# Side-chain swaps in a minibinder for a bacterial TUDOR domain protein

The target is the bacterial hypervirulence associated protein, a TUDOR domain-containing protein.

Target sequence: MATKFKVGDLVSWNSEAGRVSGTIIKIHKEDFDYKGYTHHATEDDPQYEIKSSKTDHIAAHKGSALTKLKKTNR

Starting minibinder sequence: SPFRALREALGFEPVFDPSRPVESVRRFVRRAVRLGKRYLSERDLEIFADALDQIKRRIDDVAGSPRRLRALGREAARRAAEVIDEAERAAQ

The two are predicted to dock like this:
Amino acid sequence: MATKFKVGDLVSWNSEAGRVSGTIIKIHKEDFDYKGYTHHATEDDPQYEIKSSKTDHIAAHKGSALTKLKKTNR
Amino acid sequence: SPFRALREALGFEPVFDPSRPVESVRRFVRRAVRLGKRYLSERDLEIFADALDQIKRRIDDVAGSPRRLRALGREAARRAAEVIDEAERAAQ
């Protein structure tokens, strides 16, 4: 419901190809076009653009699909 | 070429069972990713899987309409082909 993440947060999600991690680079609080599709977003249910740590590929996900990761120094 | 092999293995159009339209789309996505794991680099696979995840996420939007689910399956095949073509161009 509320914004769960901020730009710069390290997050992970489960893709069909396995678990992926990356850094949030943008937050959408309104509908937006992404890679040929309109993605639905609202103030209470935003979507996040995340840059993959391994590949630099950018993906878009709702907060419900994301898990915040701790810092990587362990 | 691994791109040609992946196109041939995946086929032109998904098999669609009208009695199980949601499962038809999900099965295509799972099969496409399984084949992608066999043929694509880690980077290309991530891009490929993301495109198919976007299709899978739209299933709920149209789950009450077998006609729209069939169209979504065709869209999944088009997006898979587009990503394969882009990956092939990037490798040249």
């Amino acid at each position: 419901m509320a914004t769960k993440f901020k730009v710069g947060d390290l997050v992970s999600w489960n893709s069909e190809a396995g678990r992926v991690s990356g850094t949030i680079i943008k937050i959408h609080k309104e509908d937006f076009d992404y890679k040929g599709y309109t993605h639905h977003a609202t103030e209470d249910d935003p979507q996040y653009e995340i840059k993959s740590s391994k590949t630099d590929h950018i993906a878009a996900h709702k907060g419900s699909a994301l898990t915040k990761l701790k810092k990587t120094n362990r | 070429s691994p791109f040609r092999a992946l196109r041939e293995a995946l086929g032109f159009e998904p098999v669609f069972d009208p009695s199980r339209p949601v499962e038809s789309v999900r099965r295509f996505v799972r099969r496409a990713v399984r084949l992608g794991k066999r043929y694509l680099s880690e980077r290309d696979l991530e891009i490929f899987a993301d495109a198919l995840d976007q299709i899978k996420r739209r299933i709920d939007d149209v789950a009450g309409s077998p006609r729209r689910l069939r169209a979504l399956g065709r869209e999944a095949a088009r997006r898979a082909a587009e990503v394969i073509d882009e990956a092939e161009r990037a490798a040249q």

All structures and binding outcomes here were predicted by computer, and none was measured.

## 1. E46D, I47L and I55A

With E46D, I47L and I55A, the binder was predicted to bind far less tightly than the starting design. All three sat in helix 3, where E46 had hydrogen-bonded to target S52 and T55, I47 had rested against target H57, and I55 had grazed target Y37. The variant had no reliable docked structure. Aspartate, one carbon shorter than glutamate, may have fallen short of the two hydroxyls.

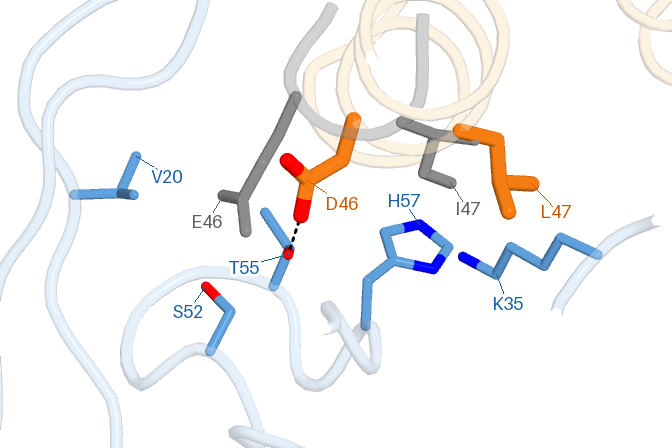
Binder swaps E46D and I47L near target S52, T55 and H57, with old side chains gray, new ones orange and target residues blue. The close-ups each come from a single predicted structure, whose polar contacts are dashed; the text follows the consensus of the predictions, so the two can differ.

## 2. E42M and E46D

The E42M, E46D variant was a far weaker binder in the prediction than the starting design, still the current lead, and could not be placed with confidence. Methionine could not replace binder E42's salt bridge to target K54. Both variants so far shared E46D, which cast suspicion on it without isolating it.

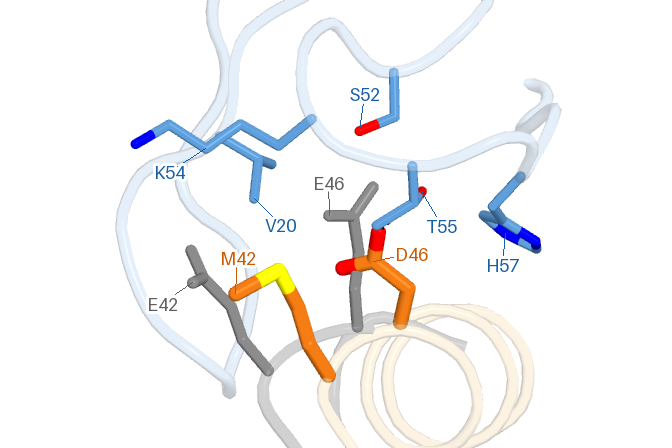
Binder swaps E42M and E46D near target S52, K54 and T55.

## 3. I47F and R58H

Set against the current lead, the I47F, R58H variant showed inferior predicted binding. In helix 3, I47 had packed against target H57 and R58 against target Y37. A phenyl ring might have crowded H57, but with the docking uncertain, neither swap could be singled out.

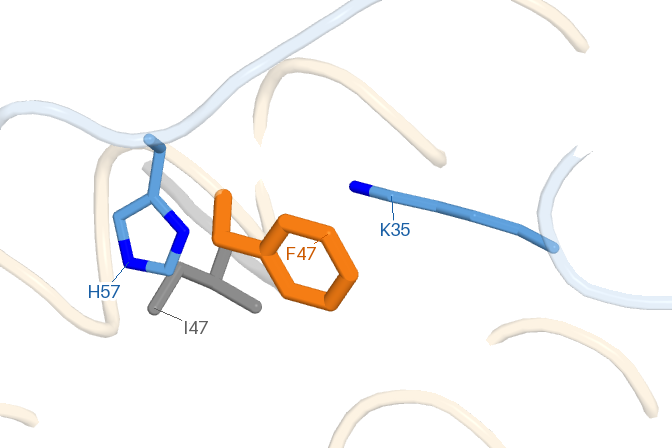
Binder swap I47F near target K35 and H57.

## 4. R58H, G73L and E75F

Predicted affinity increased following R58H, G73L and E75F, and this variant became the current lead. Binder H58 touched target H39 as well as Y37. In helix 4, F75 gave up glutamate's hydrogen bond to target Y37 but lay against that residue and G36, and binder L72 joined them at the tyrosine. Binder L73 made no lasting target contact.

Surrounding the tyrosine with rings and nonpolar groups plausibly outweighed the losses, which included the salt bridge from binder D50 to target K35. The presence of R58H here also made I47F the likelier problem in variant 3.

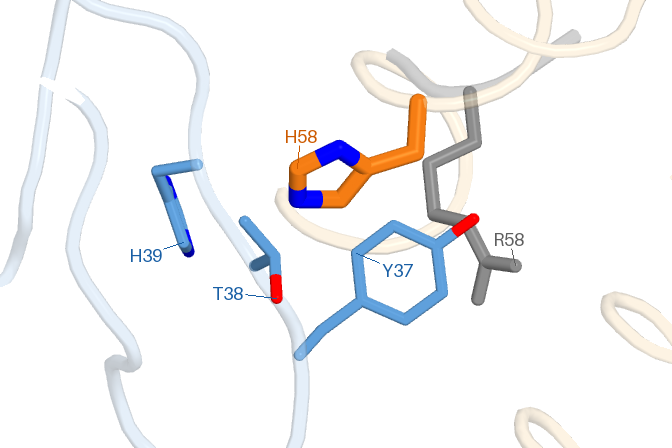
Binder swap R58H near target Y37, T38 and H39.

## 5. K37N and D50E

Swapping in K37N and D50E reduced predicted binding relative to the current lead. Binder K37, in helix 2, had only brushed target E16 and A17, and asparagine made no stable contact. In helix 3, the longer E50 hydrogen-bonded to target W13 and H61, whereas D50 had bonded to H57. The new bonds may have been a poor trade for the old one.

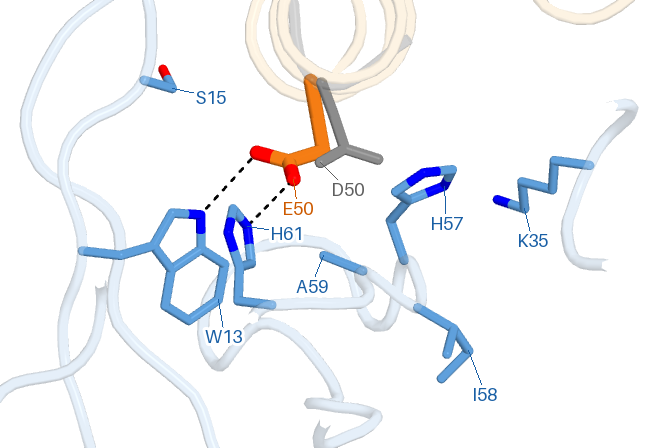
Binder swap D50E near target W13, H57, A59 and H61.

## 6. I47H, A49N and F75M

With I47H, A49N and F75M, the binder was expected to hold the target far less tightly, and no dependable pose emerged. Binder I47 had packed against target H57, A49 against target E16 and A17, and F75 against target G36 and Y37. Two of these nonpolar side chains turned polar and the third lost its ring, so any could have contributed.

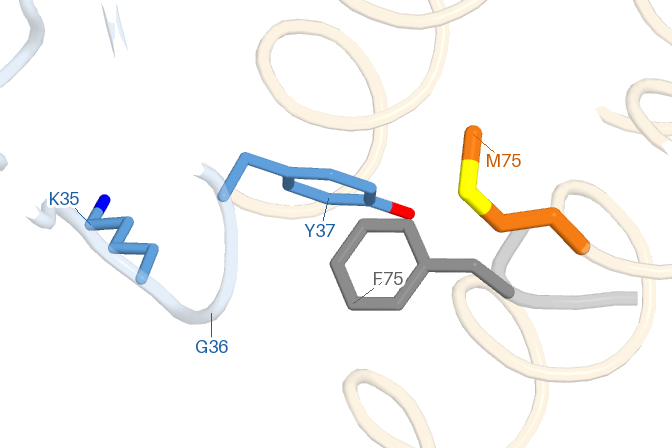
Binder swap F75M near target K35, G36 and Y37.

## 7. K37Y and R79W

As a variant of the current lead, K37Y with R79W was a much weaker predicted binder, with no trustworthy placement. Binder K37 had been in slight contact with target E16 and A17, and R79, in helix 4, with target K35. Such marginal contacts hardly explained the drop, though bulky rings may not have fitted there.

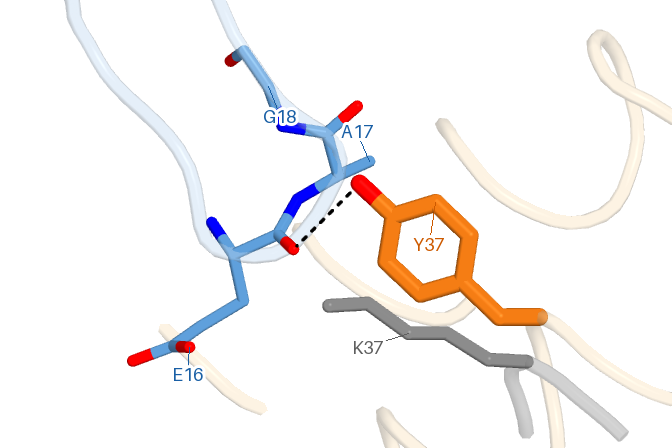
Binder swap K37Y near target E16, A17 and G18.

## 8. R43H and I55A

The R43H, I55A variant proved superior in predicted binding and became the current lead. Binder H43 packed against target T55 as arginine had, while position 55 of the binder made no consistent target contact before or after. Elsewhere, binder V29 and K56 gained packing against target E16, and V33 against A17, although binder A49 and Q54 lost some. The helices may have settled differently against that loop. I55A now looked an unlikely cause of the drop in variant 1.

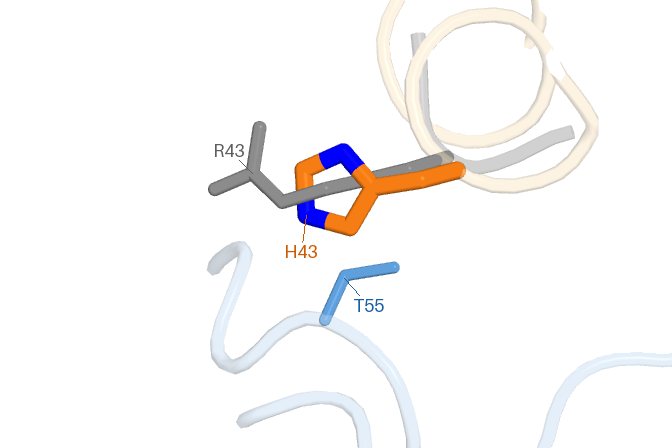
Binder swap R43H beside target T55.

## 9. I47L and K56E

Computed affinity decreased following I47L and K56E. Binder L47 still touched target H57, but neighboring D50 lost its hydrogen bond and packing there. Further along helix 3, K56E turned a salt bridge with target E16 into a meeting of negative charges. Either change could explain the decline, which came despite new bonds from binder D50 to target K35 and from binder D53 to target S15.

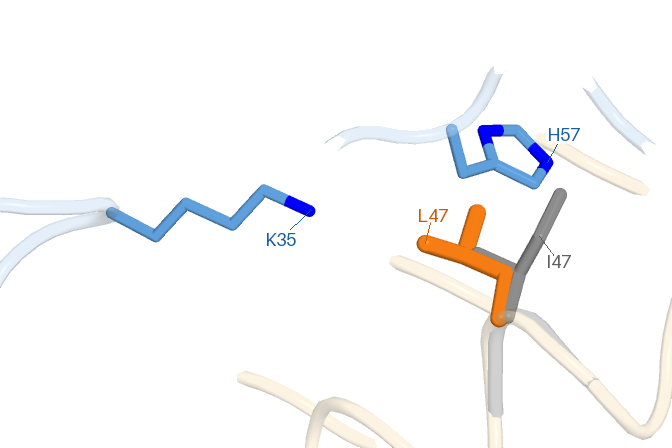
Binder swap I47L near target K35 and H57.

## 10. D50P and D53E

Introducing D50P and D53E sharply reduced predicted binding and left the pose unresolved. Binder D50 had hydrogen-bonded to target H57, while D53 had nestled against target S15 and E16, bonding to the latter's backbone. Proline probably distorted helix 3, and a longer acid may have worsened the repulsion from target E16.

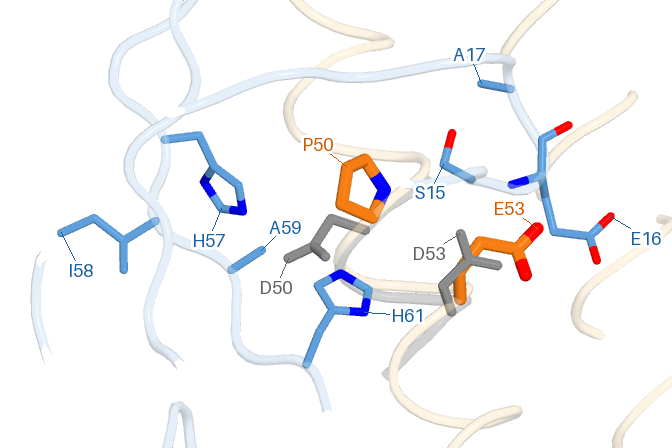
Binder swaps D50P and D53E, laid onto the earlier design's pose, near target S15, E16 and H57.

## 11. R30K and D53R

With R30K and D53R, the modelled binder bound far less tightly and lacked a convincing pose. R30, in helix 2, had scarcely reached target E16. A positive charge at binder position 53 might seem suited to that glutamate, but arginine could not accept a backbone hydrogen bond as aspartate can. Local fit may have mattered more than charge.

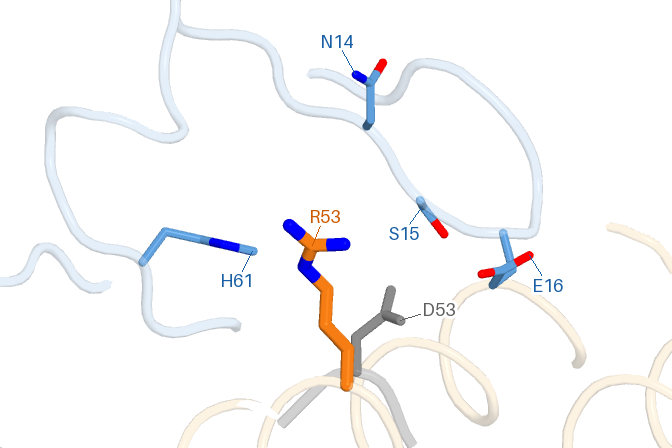
Binder swap D53R near target N14, S15 and E16.

## 12. L45W and D50H

The L45W, D50H variant was a far weaker binder by prediction, its position on the target uncertain. Binder L45, in helix 3, had packed against target A17, where tryptophan may have been too large. Histidine also removed the short carboxylate with which binder D50 had engaged target H57.

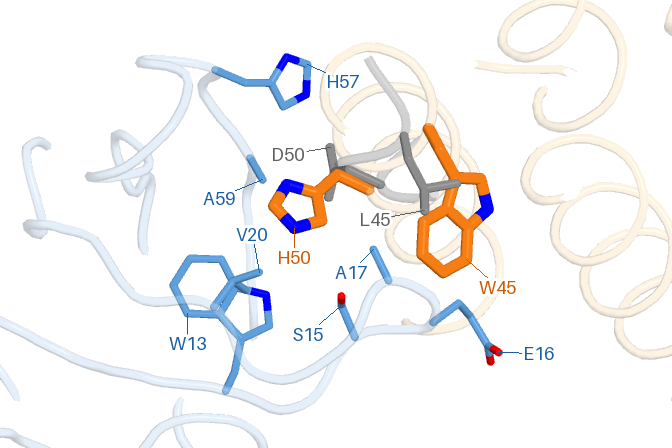
Binder swaps L45W and D50H near target A17, V20 and H57.

## 13. A9E, F28Y and K37A

Beside the current lead, the A9E, F28Y, K37A variant was practically indistinguishable in predicted binding, and it was not kept. Binder positions 9 (helix 1) and 28 (helix 2) made no persistent target contact. Alanine gave up binder K37's faint touch on target E16 and A17, suggesting that the lysine was dispensable and that other changes explained variants 5 and 7.

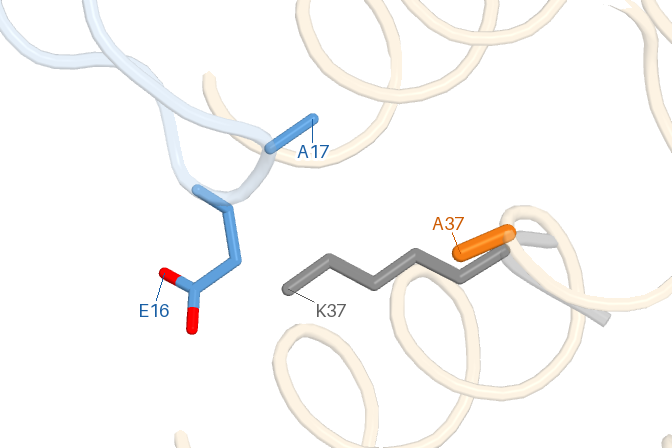
Binder swap K37A near target E16 and A17.

## 14. D53K, R57E and D61E

Predicted affinity fell following D53K, R57E and D61E, all in helix 3. Binder K53 hydrogen-bonded to the backbone of target N14, where aspartate had used that of E16. Binder R57 had bonded to the backbone of target A60 and packed against H61, whereas E57 hydrogen-bonded to H61. Binder position 61 remained peripheral. Binder Q54 also lost its bond to the backbone of target Y34, and F75 its contact with target G36, so the new bonds may have come at the cost of overall fit.

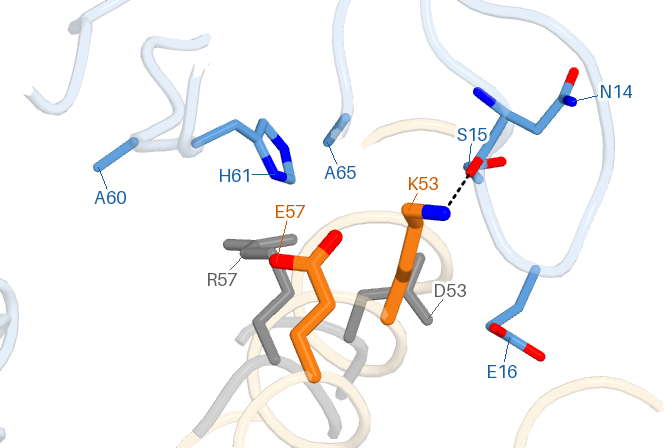
Binder swaps D53K and R57E near target N14, E16, A60 and H61.

## 15. E13R and R57A

The swaps E13R and R57A greatly improved predicted binding, and this variant became the current lead. Binder position 13, in a loop, made no lasting target contact either way. Binder A57 abandoned arginine's contacts with target A60 and H61, while binder D50 regained its salt bridge to target K35 and D53 gained a hydrogen bond to target S15.

A small side chain may have let helix 3 seat better, although E13R could also have helped by changing the binder's charge. Those same two bonds had appeared in variant 9, so they were no guarantee of improvement.

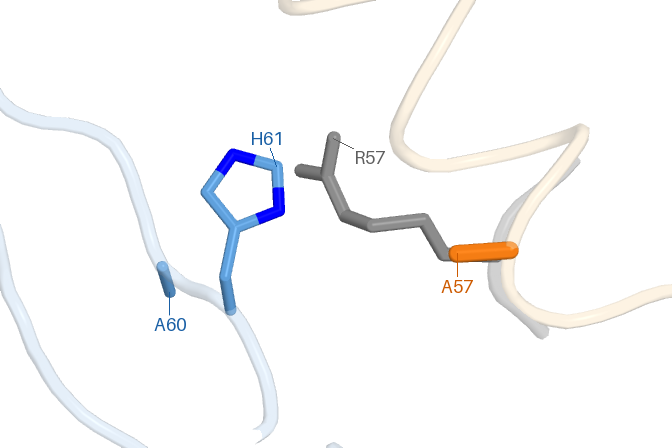
Binder swap R57A near target A60 and H61.

## 16. A9E and A81R

With A9E and A81R, the binder was predicted to bind far less tightly. Neither position, in helices 1 and 4, made a stable target contact before or after. Binder V33 and K37 lost their packing against target A17, but the contacts did not explain so large a drop. Since A9E had been tolerated in variant 13, an indirect effect of A81R seemed more likely.

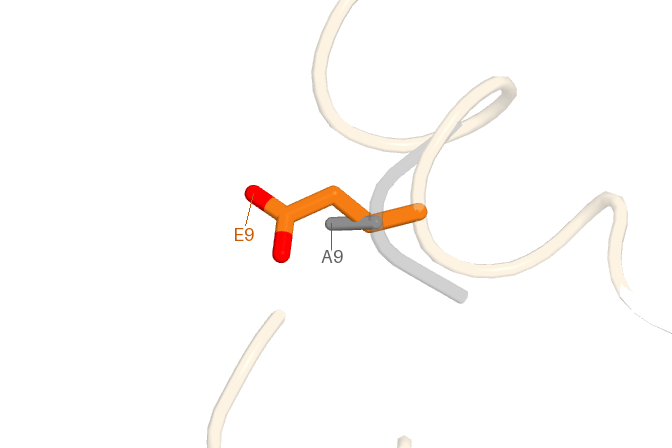
Binder swap A9E, with no target residue close enough to be drawn.

## The resulting design

Variant 15 was the best overall, with a confidently modelled interface and far better predicted binding than the start. It carried E13R, R43H, I55A, R57A, R58H, G73L and E75F.

Final sequence: SPFRALREALGFRPVFDPSRPVESVRRFVRRAVRLGKRYLSEHDLEIFADALDQAKAHIDDVAGSPRRLRALLRFAARRAAEVIDEAERAAQ

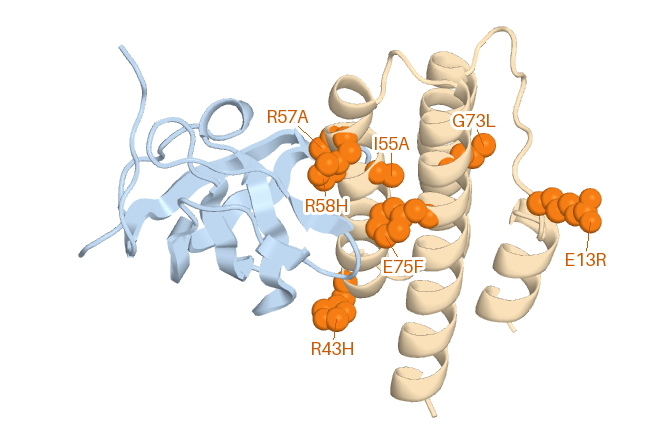
The final complex, with the target pale blue, the binder pale orange and side chains that differ from the start as orange spheres.

## What this target wants from a binder

Because swaps came in groups, these preferences are inferences. The predictions favor a polar face on binder helix 3: glutamate at 42 for target K54, glutamate at 46 for S52 and T55, and aspartate at 50 for H57 and K35. They also favor aspartate at 53 for target S15 and the E16 backbone, and lysine at 56 for the E16 side chain. Binder Q54, never swapped, hydrogen-bonded to target H39 and the Y34 backbone.

Around that face, the predictions favor compact nonpolar packing, with binder V29, V33, L45 and A49 against target E16 and A17, and binder I47 against target H57. Target Y37 appears best served by the rings of binder H58 and F75 together with L72. Histidine at binder position 43 and alanines at 55 and 57 accompanied predicted gains.

The predictions argue against changing the length or charge of the acids at binder positions 46, 50 and 53, placing an acid at 56, or putting proline in helix 3. Large rings at binder positions 37, 45, 47 and 79 appeared only in variants with weaker predicted binding, as did arginine at 81, which made no lasting contact with the target.